User: A glutamate on a helix of my target sits against several polar side chains of an antibody Fv. The target is a polymerase beta nucleotidyltransferase domain-containing protein from Bacteroidota.

Target sequence: MVNKYVGFRQNDLSIIVSVLQEHKEVTEAWIFGSRAKGNFRVGSDVDIALKGEYLNAEIVSKISYLLNEETSLPYKFDILNYHSISNEDLKQHIDRVGICFYPEKVQK

Starting Fv: VH: EVQLVESGGGLVQPGGSLRLSCAASGFNLDHTQMNWVRQAPGKGLEWVSWINSRGSNTYYADSVKGRFTISRDNAKNSLSLQMNSLRDEDTAVYYCARLFGFGNKEDLNVWGQGTTVTVSS VL: DIQMTQSPSSVSASVGDRVTITCRASQGIYTLLAWYQQKPGKAPKFLIYADDERSSGVPSRFSGSGSGTDFTLTISSLQPEDFATYYCLQTAGFMKTFGGGTKVEIK

Co-folded model of the target and the binder:
């Protein structure tokens, strides 16, 4: 269901989740932007906001590098730390239309 | 050719310990997430443990948590499972396995042939 | 933990039969499910993702479908080499979970 809605290939979500699992500091991941709204175009970036009490810029950079450079995924990923966002409109967008696909235990 | 070879199985009494090893060849473990999976005689597959590519993040099935420790030595291209406080129900063939992960592509699924652990009084 | 309920536990079938195996997850796992085949004395072998993406060399008679909680592996025309035990595996969480297995036996 998430794959169809956000335009992922069939096992792409599994690969993304595996990258997030490298870092225990990530407690939630949310797809936002055009893919979360369902109006994306071919070539649209994949926008992901990460949450976690101990999340920092180094961990975000490592995740971004893995997703963009070390996987065979055909997407460009834009990875943000939700807690570092200063633009309130962006936070409201994520809160309103974001799709949570990564907490292991929580359903959204 | 990509291979995983397990070793270190054997016969042990309840309460005993064993250390299993898994040697990888044909690829570098330092870019992979690794698993131990076991299969009791005549039974299905049971996932045992997982470790991230650097060894800094590990998870265990509830049945083995506190008794088993997964570890890796990327310089030696090897994976280990330290098994303590063994019980009769730990009797199984143990596989090391590269299940789904973020590494390079094609057949991310690689399994060893297994090593047998028998826990018997 | 995500529990996987696999059914049937066994099926007796003849060459040429259509065989259907199901797995149900205790919570939604999107499409994060894989099917494995195991023959006696051998390690399991990856077959297919839930959404029909096959491992190299897997015949087209194997197909997977489903998302969310309900998943199906279908063998459209059973061949002699397909007599084996089949397992599903969910990979949505850190705690991976196999189904209980389905033994496909010759009738």
């Amino acid at each position: 269901m998430v794959n169809k809605y956000v335009g992922f290939r069939q096992n792409d979500l599994s690969i993304i989740v595996s990258v997030l699992q490298e870092h225990k500091e990530v407690t939630e991941a949310w797809i936002f932007g055009s893919r979360a709204k369902g109006n994306f175009r071919v070539g649209s970036d994949v926008d992901i906001a990460l949450k976690g009490e101990y999340l920092n810029a180094e961990i975000v950079s490592k995740i971004s590098y893995l997703l963009n450079e070390e996987t065979s995924l055909p997407y460009k990923f834009d990875i943000l730390n939700y807690h570092s966002i200063s633009n309130e409109d962006l936070k409201q967008h994520i809160d309103r239309v974001g799709i949570c696909f990564y907490p292991e235990k929580v359903q959204k | 050719e990509v291979q995983l070879v397990e070793s270190g199985g054997g016969l042990v009494q309840p309460g005993g310990s064993l250390r299993l090893s898994c040697a990888a060849s044909g690829f570098n473990l330092d870019h992979t997430q690794m698993n131990w999976v076991r299969q009791a005689p005549g039974k299905g597959l049971e996932w045992v443990s997982w470790i991230n590519s650097r060894g800094s993040n590990t998870y265990y099935a509830d049945s083995v948590k506190g008794r088993f420790t997964i570890s890796r030595d990327n310089a030696k291209n090897s994976l280990s499972l330290q098994m303590n406080s063994l019980r009769d129900e730990d009797t199984a063939v143990y596989y090391c396995a590269r299940l789904f992960g973020f590494g390079n592509k094609e057949d991310l699924n690689v399994w060893g042939q297994g090593t047998t652990v028998t826990v018997s009084s | 933990d995500i529990q996987m309920t696999q059914s049937p536990s066994s099926v007796s079938a003849s060459v040429g039969d259509r065989v259907t195996i199901t797995c149900r997850a205790s919570q939604g796992i999107y499409t994060l499910l894989a099917w494995y085949q195991q023959k006696p004395g051998k390690a399991p072998k990856f077959l297919i993702y839930a959404d029909d993406e096959r491992s190299s060399g897997v015949p087209s008679r194997f197909s997977g479908s489903g998302s969310g909680t309900d998943f199906t592996l279908t063998i459209s025309s059973l061949q002699p080499e397909d007599f084996a035990t089949y397992y599903c595996l969910q990979t949505a969480g850190f705690m991976k979970t196999f189904g209980g297995g389905t033994k496909v036996e010759i009738k």

How do they meet?

Advisor: Numbering sequentially along each chain, without an antibody scheme, that glutamate is target E22. Heavy-chain Q33, N52 and S53 hydrogen-bond to it, and heavy-chain F102 rests against it. Heavy-chain W50 and light-chain F94 contact target Q21, while the light chain also covers target Q10, N11, L13 and S14. All structures and outcomes here are computed, with no experimental confirmation.

User: Does heavy-chain R54Y + light-chain Y49H sacrifice binding strength?

Advisor: No, predicted strength improves, and this design becomes the running best. In CDR-H2, heavy-chain R54 lies near the similarly charged target K62, whereas tyrosine rests against target H23. In the framework, light-chain H49 keeps the packing against target N11 but loses the hydrogen bond. Relief of charge repulsion may help, though neither edit can be credited alone.

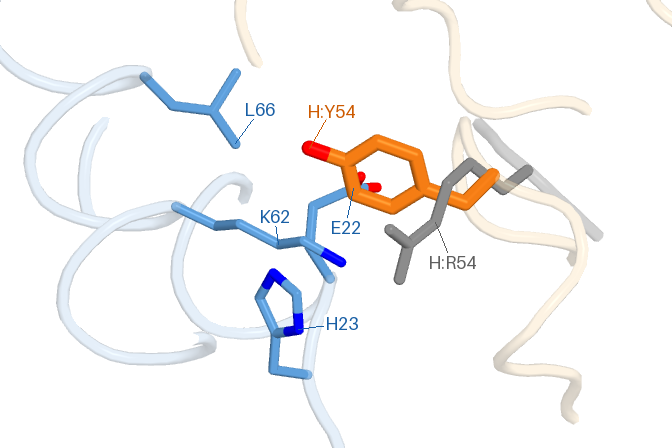
Heavy-chain R54Y near target E22, H23, K62 and L66, with the old side chain gray, the new one orange and target residues blue. Here and below, any dashes link polar atoms that lie close in one sampled model; only those that persist from model to model count as bonds in the text.

User: Tell me whether light-chain L32Y + E53S affects how the binder binds the target.

Advisor: It seems to: predicted binding weakens sharply, so the running best stands. Light-chain L32 lies against target S14 and V17, and light-chain E53 hydrogen-bonds to target N11. The edited Fv cannot be placed reliably. Tyrosine may crowd the helix, or serine may be too short to keep the bond.

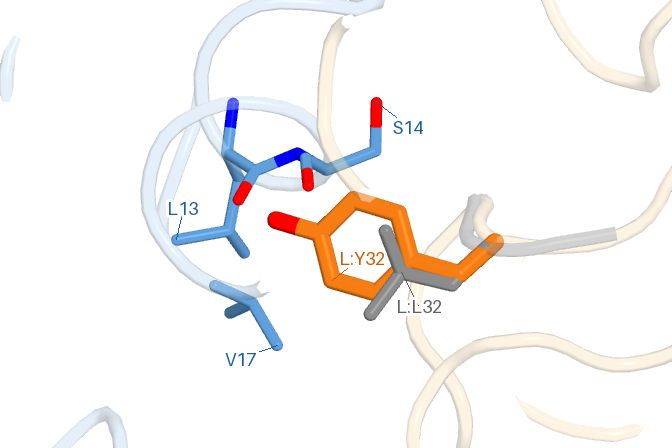
Light-chain L32Y, overlaid on the earlier pose, beside target L13, S14 and V17.

User: Statement: heavy-chain N57K would impair recognition of the target. True?

Advisor: True, recognition is predicted to suffer greatly. Heavy-chain N57 in CDR-H2 bonds to the backbone of target Q21 and leans on target K24. Lysine yields no dependable pose, plausibly because it brings a positive charge next to that target lysine.

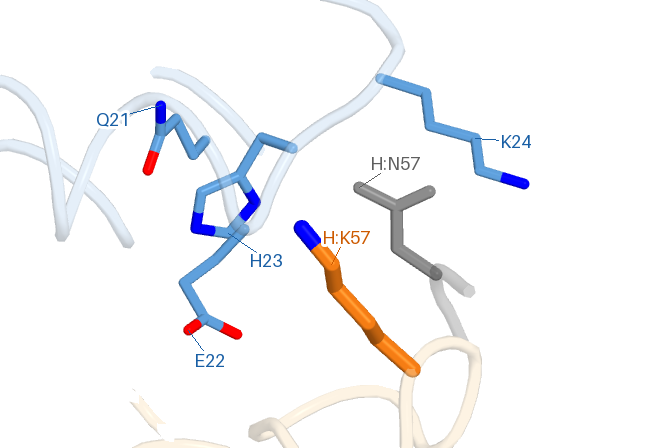
Heavy-chain N57K with target Q21, E22, H23 and K24.

User: True or false: heavy-chain W50N + light-chain L32N strengthens binding to the target.

Advisor: False; modelled binding gets far weaker. Heavy-chain W50 covers target Q21, and light-chain L32 in CDR-L1 covers target S14 and V17. With both replaced by asparagine, the docking is uncertain. Small polar side chains probably cannot supply the same packing surface, but either edit could be responsible.

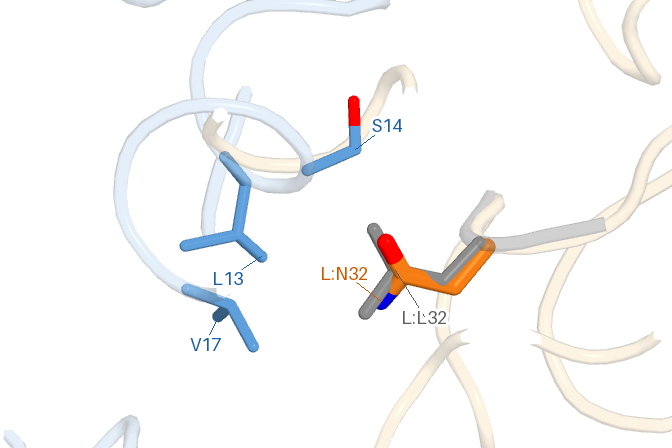
Light-chain L32N, superposed on the earlier pose, near target L13, S14 and V17.

User: Does heavy-chain N57E + light-chain T91Y leave binding affinity intact?

Advisor: Yes, predicted affinity is about the same, and the running best is unchanged. Heavy-chain E57 still touches target K24, but loses the bond to target Q21 and approaches the negative target E25. Light-chain Y91 in CDR-L3 keeps its backbone bond to target Q21 and adds packing against target S14.

Elsewhere, light-chain D51 gains a bond to target N3, heavy-chain F102 loses one to target S18, and light-chain Y30 leaves target V2 and L13. These gains and losses may cancel.

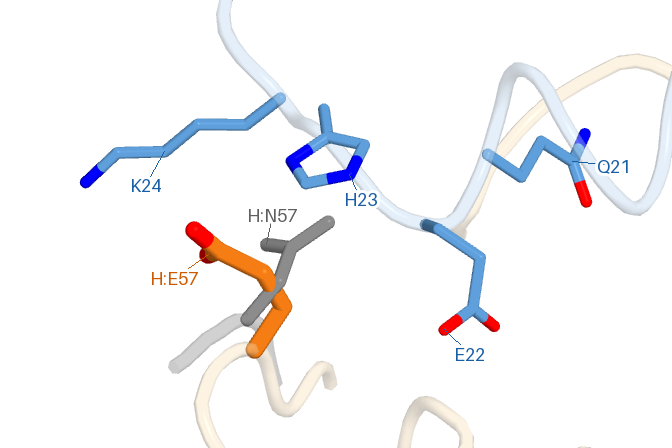
Heavy-chain N57E beside target Q21, E22, H23 and K24.

User: Does heavy-chain F102N + light-chain Y30N impair binding to the target?

Advisor: Yes, computed binding is severely impaired. Heavy-chain F102 in CDR-H3 nestles among target S18, V19, E22 and L66, while light-chain Y30 meets target V2, L13 and E104. No trustworthy pose emerges without the two rings. Lost hydrophobic packing is a likely cause, though their separate shares are unknown.

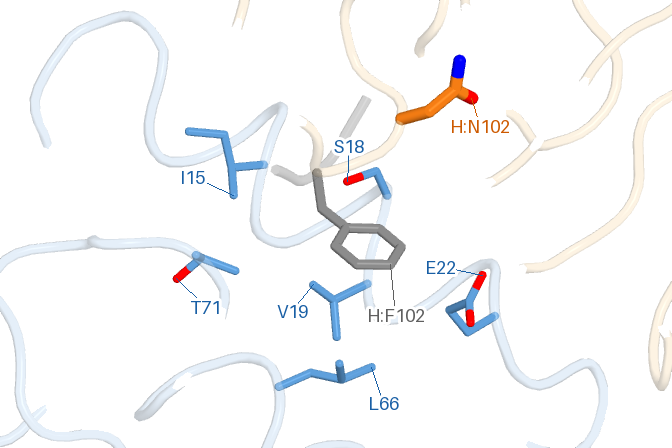
Heavy-chain F102N, overlaid on the earlier pose, among target residues including S18, V19, E22 and L66.

User: Does heavy-chain S53H sacrifice binding strength?

Advisor: Yes, a great deal of predicted strength is lost. Heavy-chain S53 in CDR-H2 bonds to target E22 through both backbone and side chain. Histidine leaves the complex poorly defined, which suggests that its ring cannot fit where the small hydroxyl meets the glutamate.

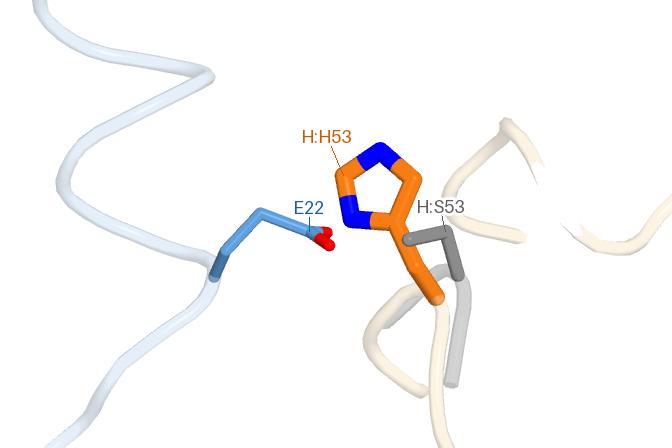
Heavy-chain S53H, set on the earlier pose, with target E22.

User: Tell me whether heavy-chain N57R affects binding.

Advisor: It seems to: modelled binding is much weaker. The asparagine's contacts with target Q21 and K24 give way to an uncertain pose. Both positive replacements fare badly here, while glutamate is tolerated alongside a second edit, consistent with repulsion from target K24.

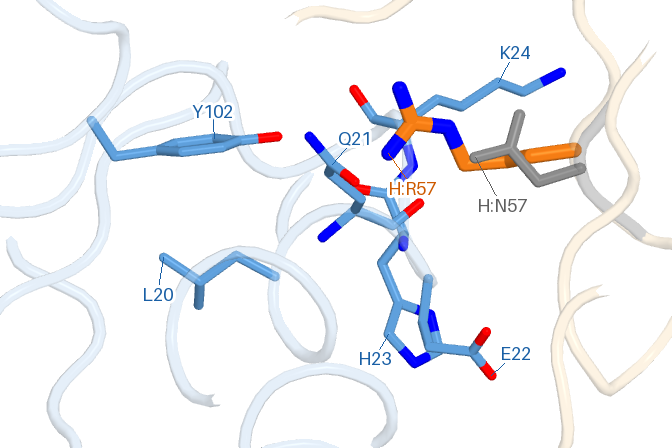
Heavy-chain N57R, superposed on the earlier pose, near target residues including Q21, K24 and Y102.

User: Statement: heavy-chain Q33S + light-chain G28R would impair recognition. True?

Advisor: True, predicted recognition falls steeply. Heavy-chain Q33 in CDR-H1 links target E22 and the backbone of target S18 through hydrogen bonds, whereas light-chain G28 only grazes target E104. The new contacts cannot be assigned with confidence. Serine may lack the reach for that link, although replacing glycine with a bulky arginine could also disturb CDR-L1.

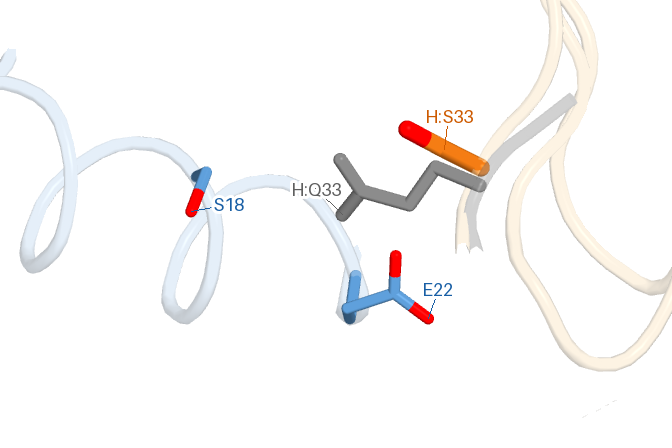
Heavy-chain Q33S with target S18 and E22.

User: True or false: heavy-chain H31K + Q33L strengthens binding.

Advisor: False; binding is expected to be far weaker. Heavy-chain H31 hardly reaches target E70, while heavy-chain Q33 makes side-chain hydrogen bonds that leucine cannot. No reliable pose results. Both designs that replace this glutamine fare poorly, suggesting its bonds matter, though neither isolates it.

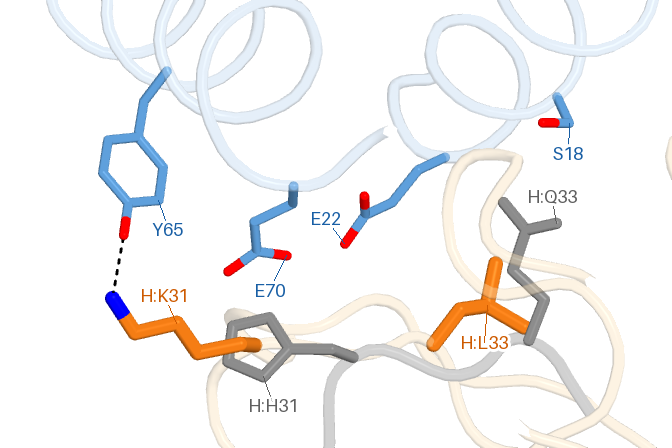
Heavy-chain H31K + Q33L with target S18, E22, Y65 and E70.

User: Does heavy-chain N57I + light-chain T91H leave affinity intact?

Advisor: No, predicted affinity drops a long way. Both original residues hydrogen-bond with target Q21, and the edited Fv has no clear placement. Isoleucine offers neither the asparagine's bond nor a charge to complement target K24, which may explain the drop, but the histidine could contribute too.

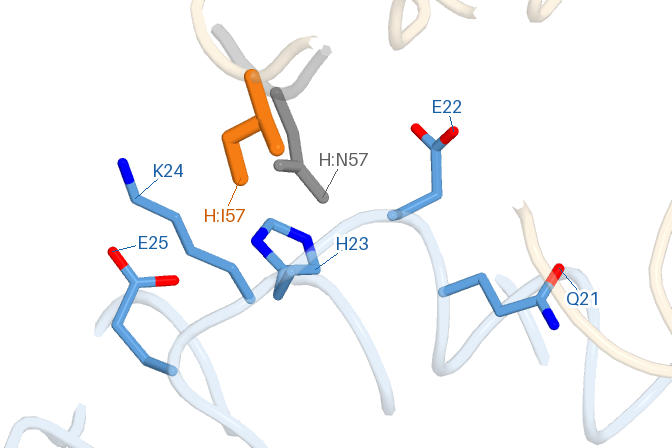
Heavy-chain N57I, overlaid on the earlier pose, beside target Q21 through E25.

User: Does heavy-chain S56D + light-chain I29W impair binding?

Advisor: No, it improves predicted binding, and both edits enter the running best. Light-chain I29 in CDR-L1 only brushes target E104, whereas tryptophan lies against target V2 and Q107. Heavy-chain position 56 has no consistent target contact before or after. Light-chain E53 also gains a salt bridge to target R9, while light-chain F94 and K96 lose contacts with target Q21. The large ring's reach is a plausible explanation, but an indirect effect of the aspartate remains possible.

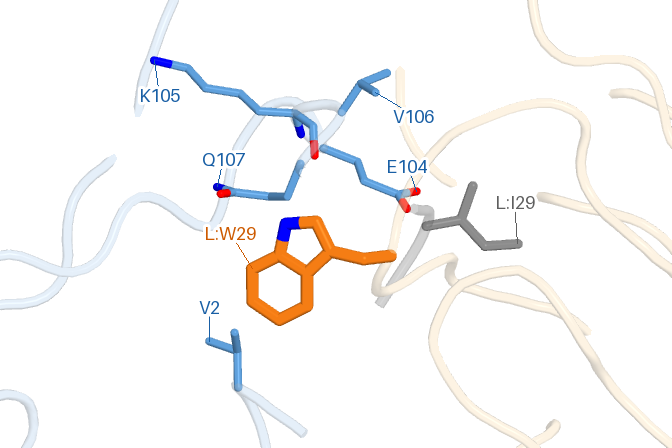
Light-chain I29W, with the old binder overlaid on the new pose, near target V2 and E104 through Q107.

User: Does heavy-chain Y54R sacrifice binding strength?

Advisor: No, computed strength improves, making this the running best. The tyrosine now only skims target E22, H23, K62 and L66. Arginine forms a salt bridge with target E22 and bonds to its backbone, and light-chain L33 gains a backbone bond to target Q10. This restores the starting residue, which in the starting Fv sits near target K62. Its value therefore seems to depend on whether the surrounding pose lets it reach the glutamate.

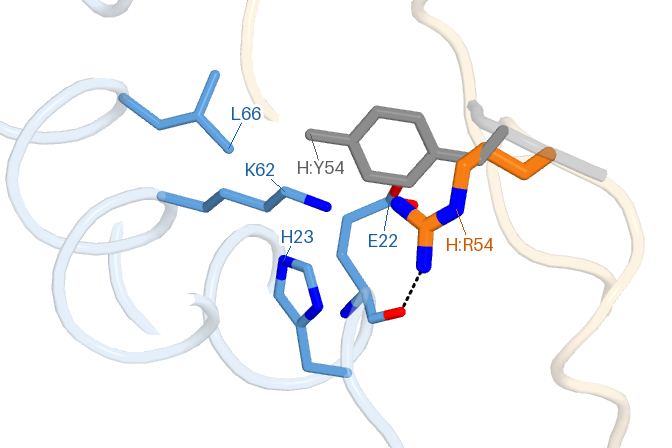
Heavy-chain Y54R with target E22, H23, K62 and L66.

User: Tell me whether heavy-chain N52F affects how the binder binds.

Advisor: It seems to: predicted binding weakens greatly, and the edit is not kept. Heavy-chain N52 rests against target E22 and bonds to its backbone. Phenylalanine instead meets target L66 and E70 in a different pose. The ring cannot make that hydrogen bond, and its new packing apparently does not compensate.

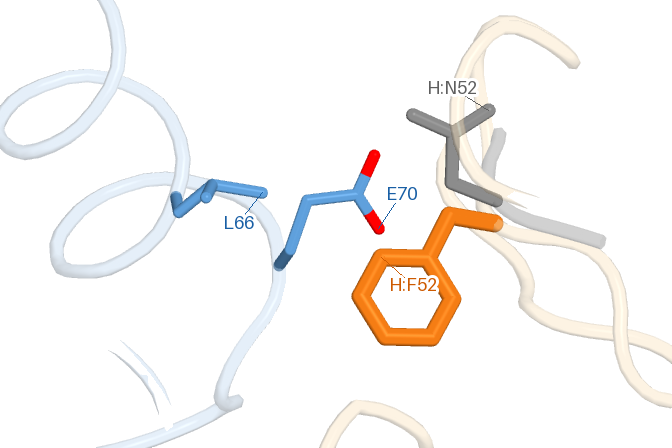
Heavy-chain N52F, with the old binder superposed on the new pose, near target L66 and E70.

User: Statement: heavy-chain S53K would impair recognition. True?

Advisor: True, modelled recognition is much poorer. The serine's bonds to target E22 are replaced by no dependable arrangement, even though lysine has the complementary charge. Together with the histidine result, this suggests that small size and hydrogen-bond geometry matter more than charge here.

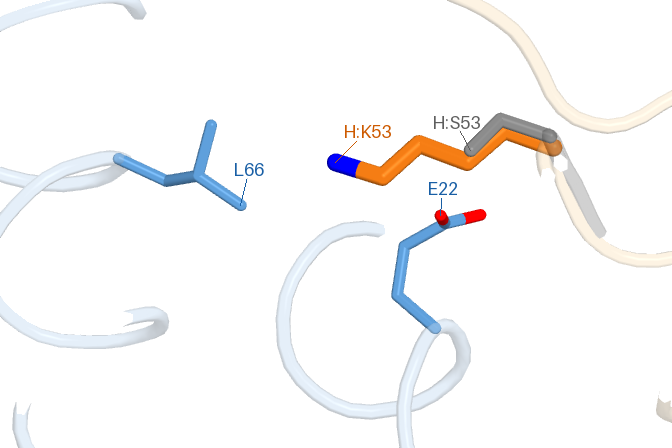
Heavy-chain S53K, set on the earlier pose, beside target E22 and L66.

User: Which design is best overall?

Advisor: The one carrying heavy-chain S56D + light-chain I29W + light-chain Y49H, with heavy-chain R54 as at the start. It is predicted to bind far better than the starting Fv, with moderate confidence in its interface.

Its sequence: VH: EVQLVESGGGLVQPGGSLRLSCAASGFNLDHTQMNWVRQAPGKGLEWVSWINSRGDNTYYADSVKGRFTISRDNAKNSLSLQMNSLRDEDTAVYYCARLFGFGNKEDLNVWGQGTTVTVSS VL: DIQMTQSPSSVSASVGDRVTITCRASQGWYTLLAWYQQKPGKAPKFLIHADDERSSGVPSRFSGSGSGTDFTLTISSLQPEDFATYYCLQTAGFMKTFGGGTKVEIK

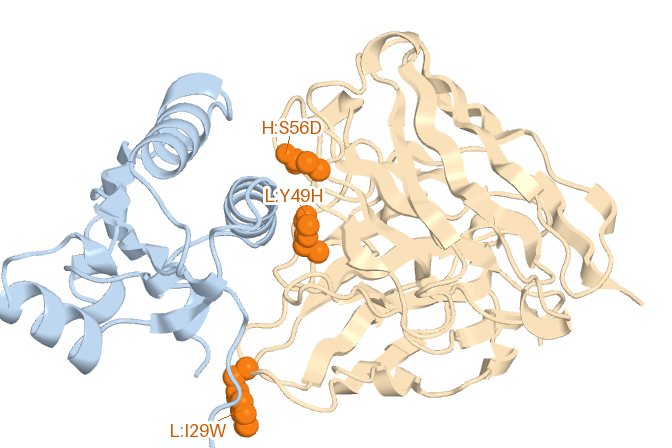
The whole final complex, with the target pale blue, the binder pale orange and side chains that differ from the start as orange spheres.

User: What does this target want from a binder?

Advisor: The predictions favor a close polar fit around target E22: glutamine at heavy-chain 33, asparagine at heavy-chain 52, a small serine at heavy-chain 53 and, where it can reach, arginine at heavy-chain 54. Heavy-chain N57 adds a bond to the backbone of target Q21.

Around that core, they favor aromatic packing from heavy-chain W50 and F102, and light-chain L32 along the helix. Light-chain W29 and Y30 spread their rings over the target's terminal segments, light-chain H49 meets target Q10 and N11, and the acidic light-chain E53 pairs with target R9. Support for these outer positions, as for heavy-chain Q33, comes from paired edits and is less certain.

They argue against bulky residues at heavy-chain 52 and 53, positive charge at heavy-chain 57, and trading the large packing side chains for small polar ones.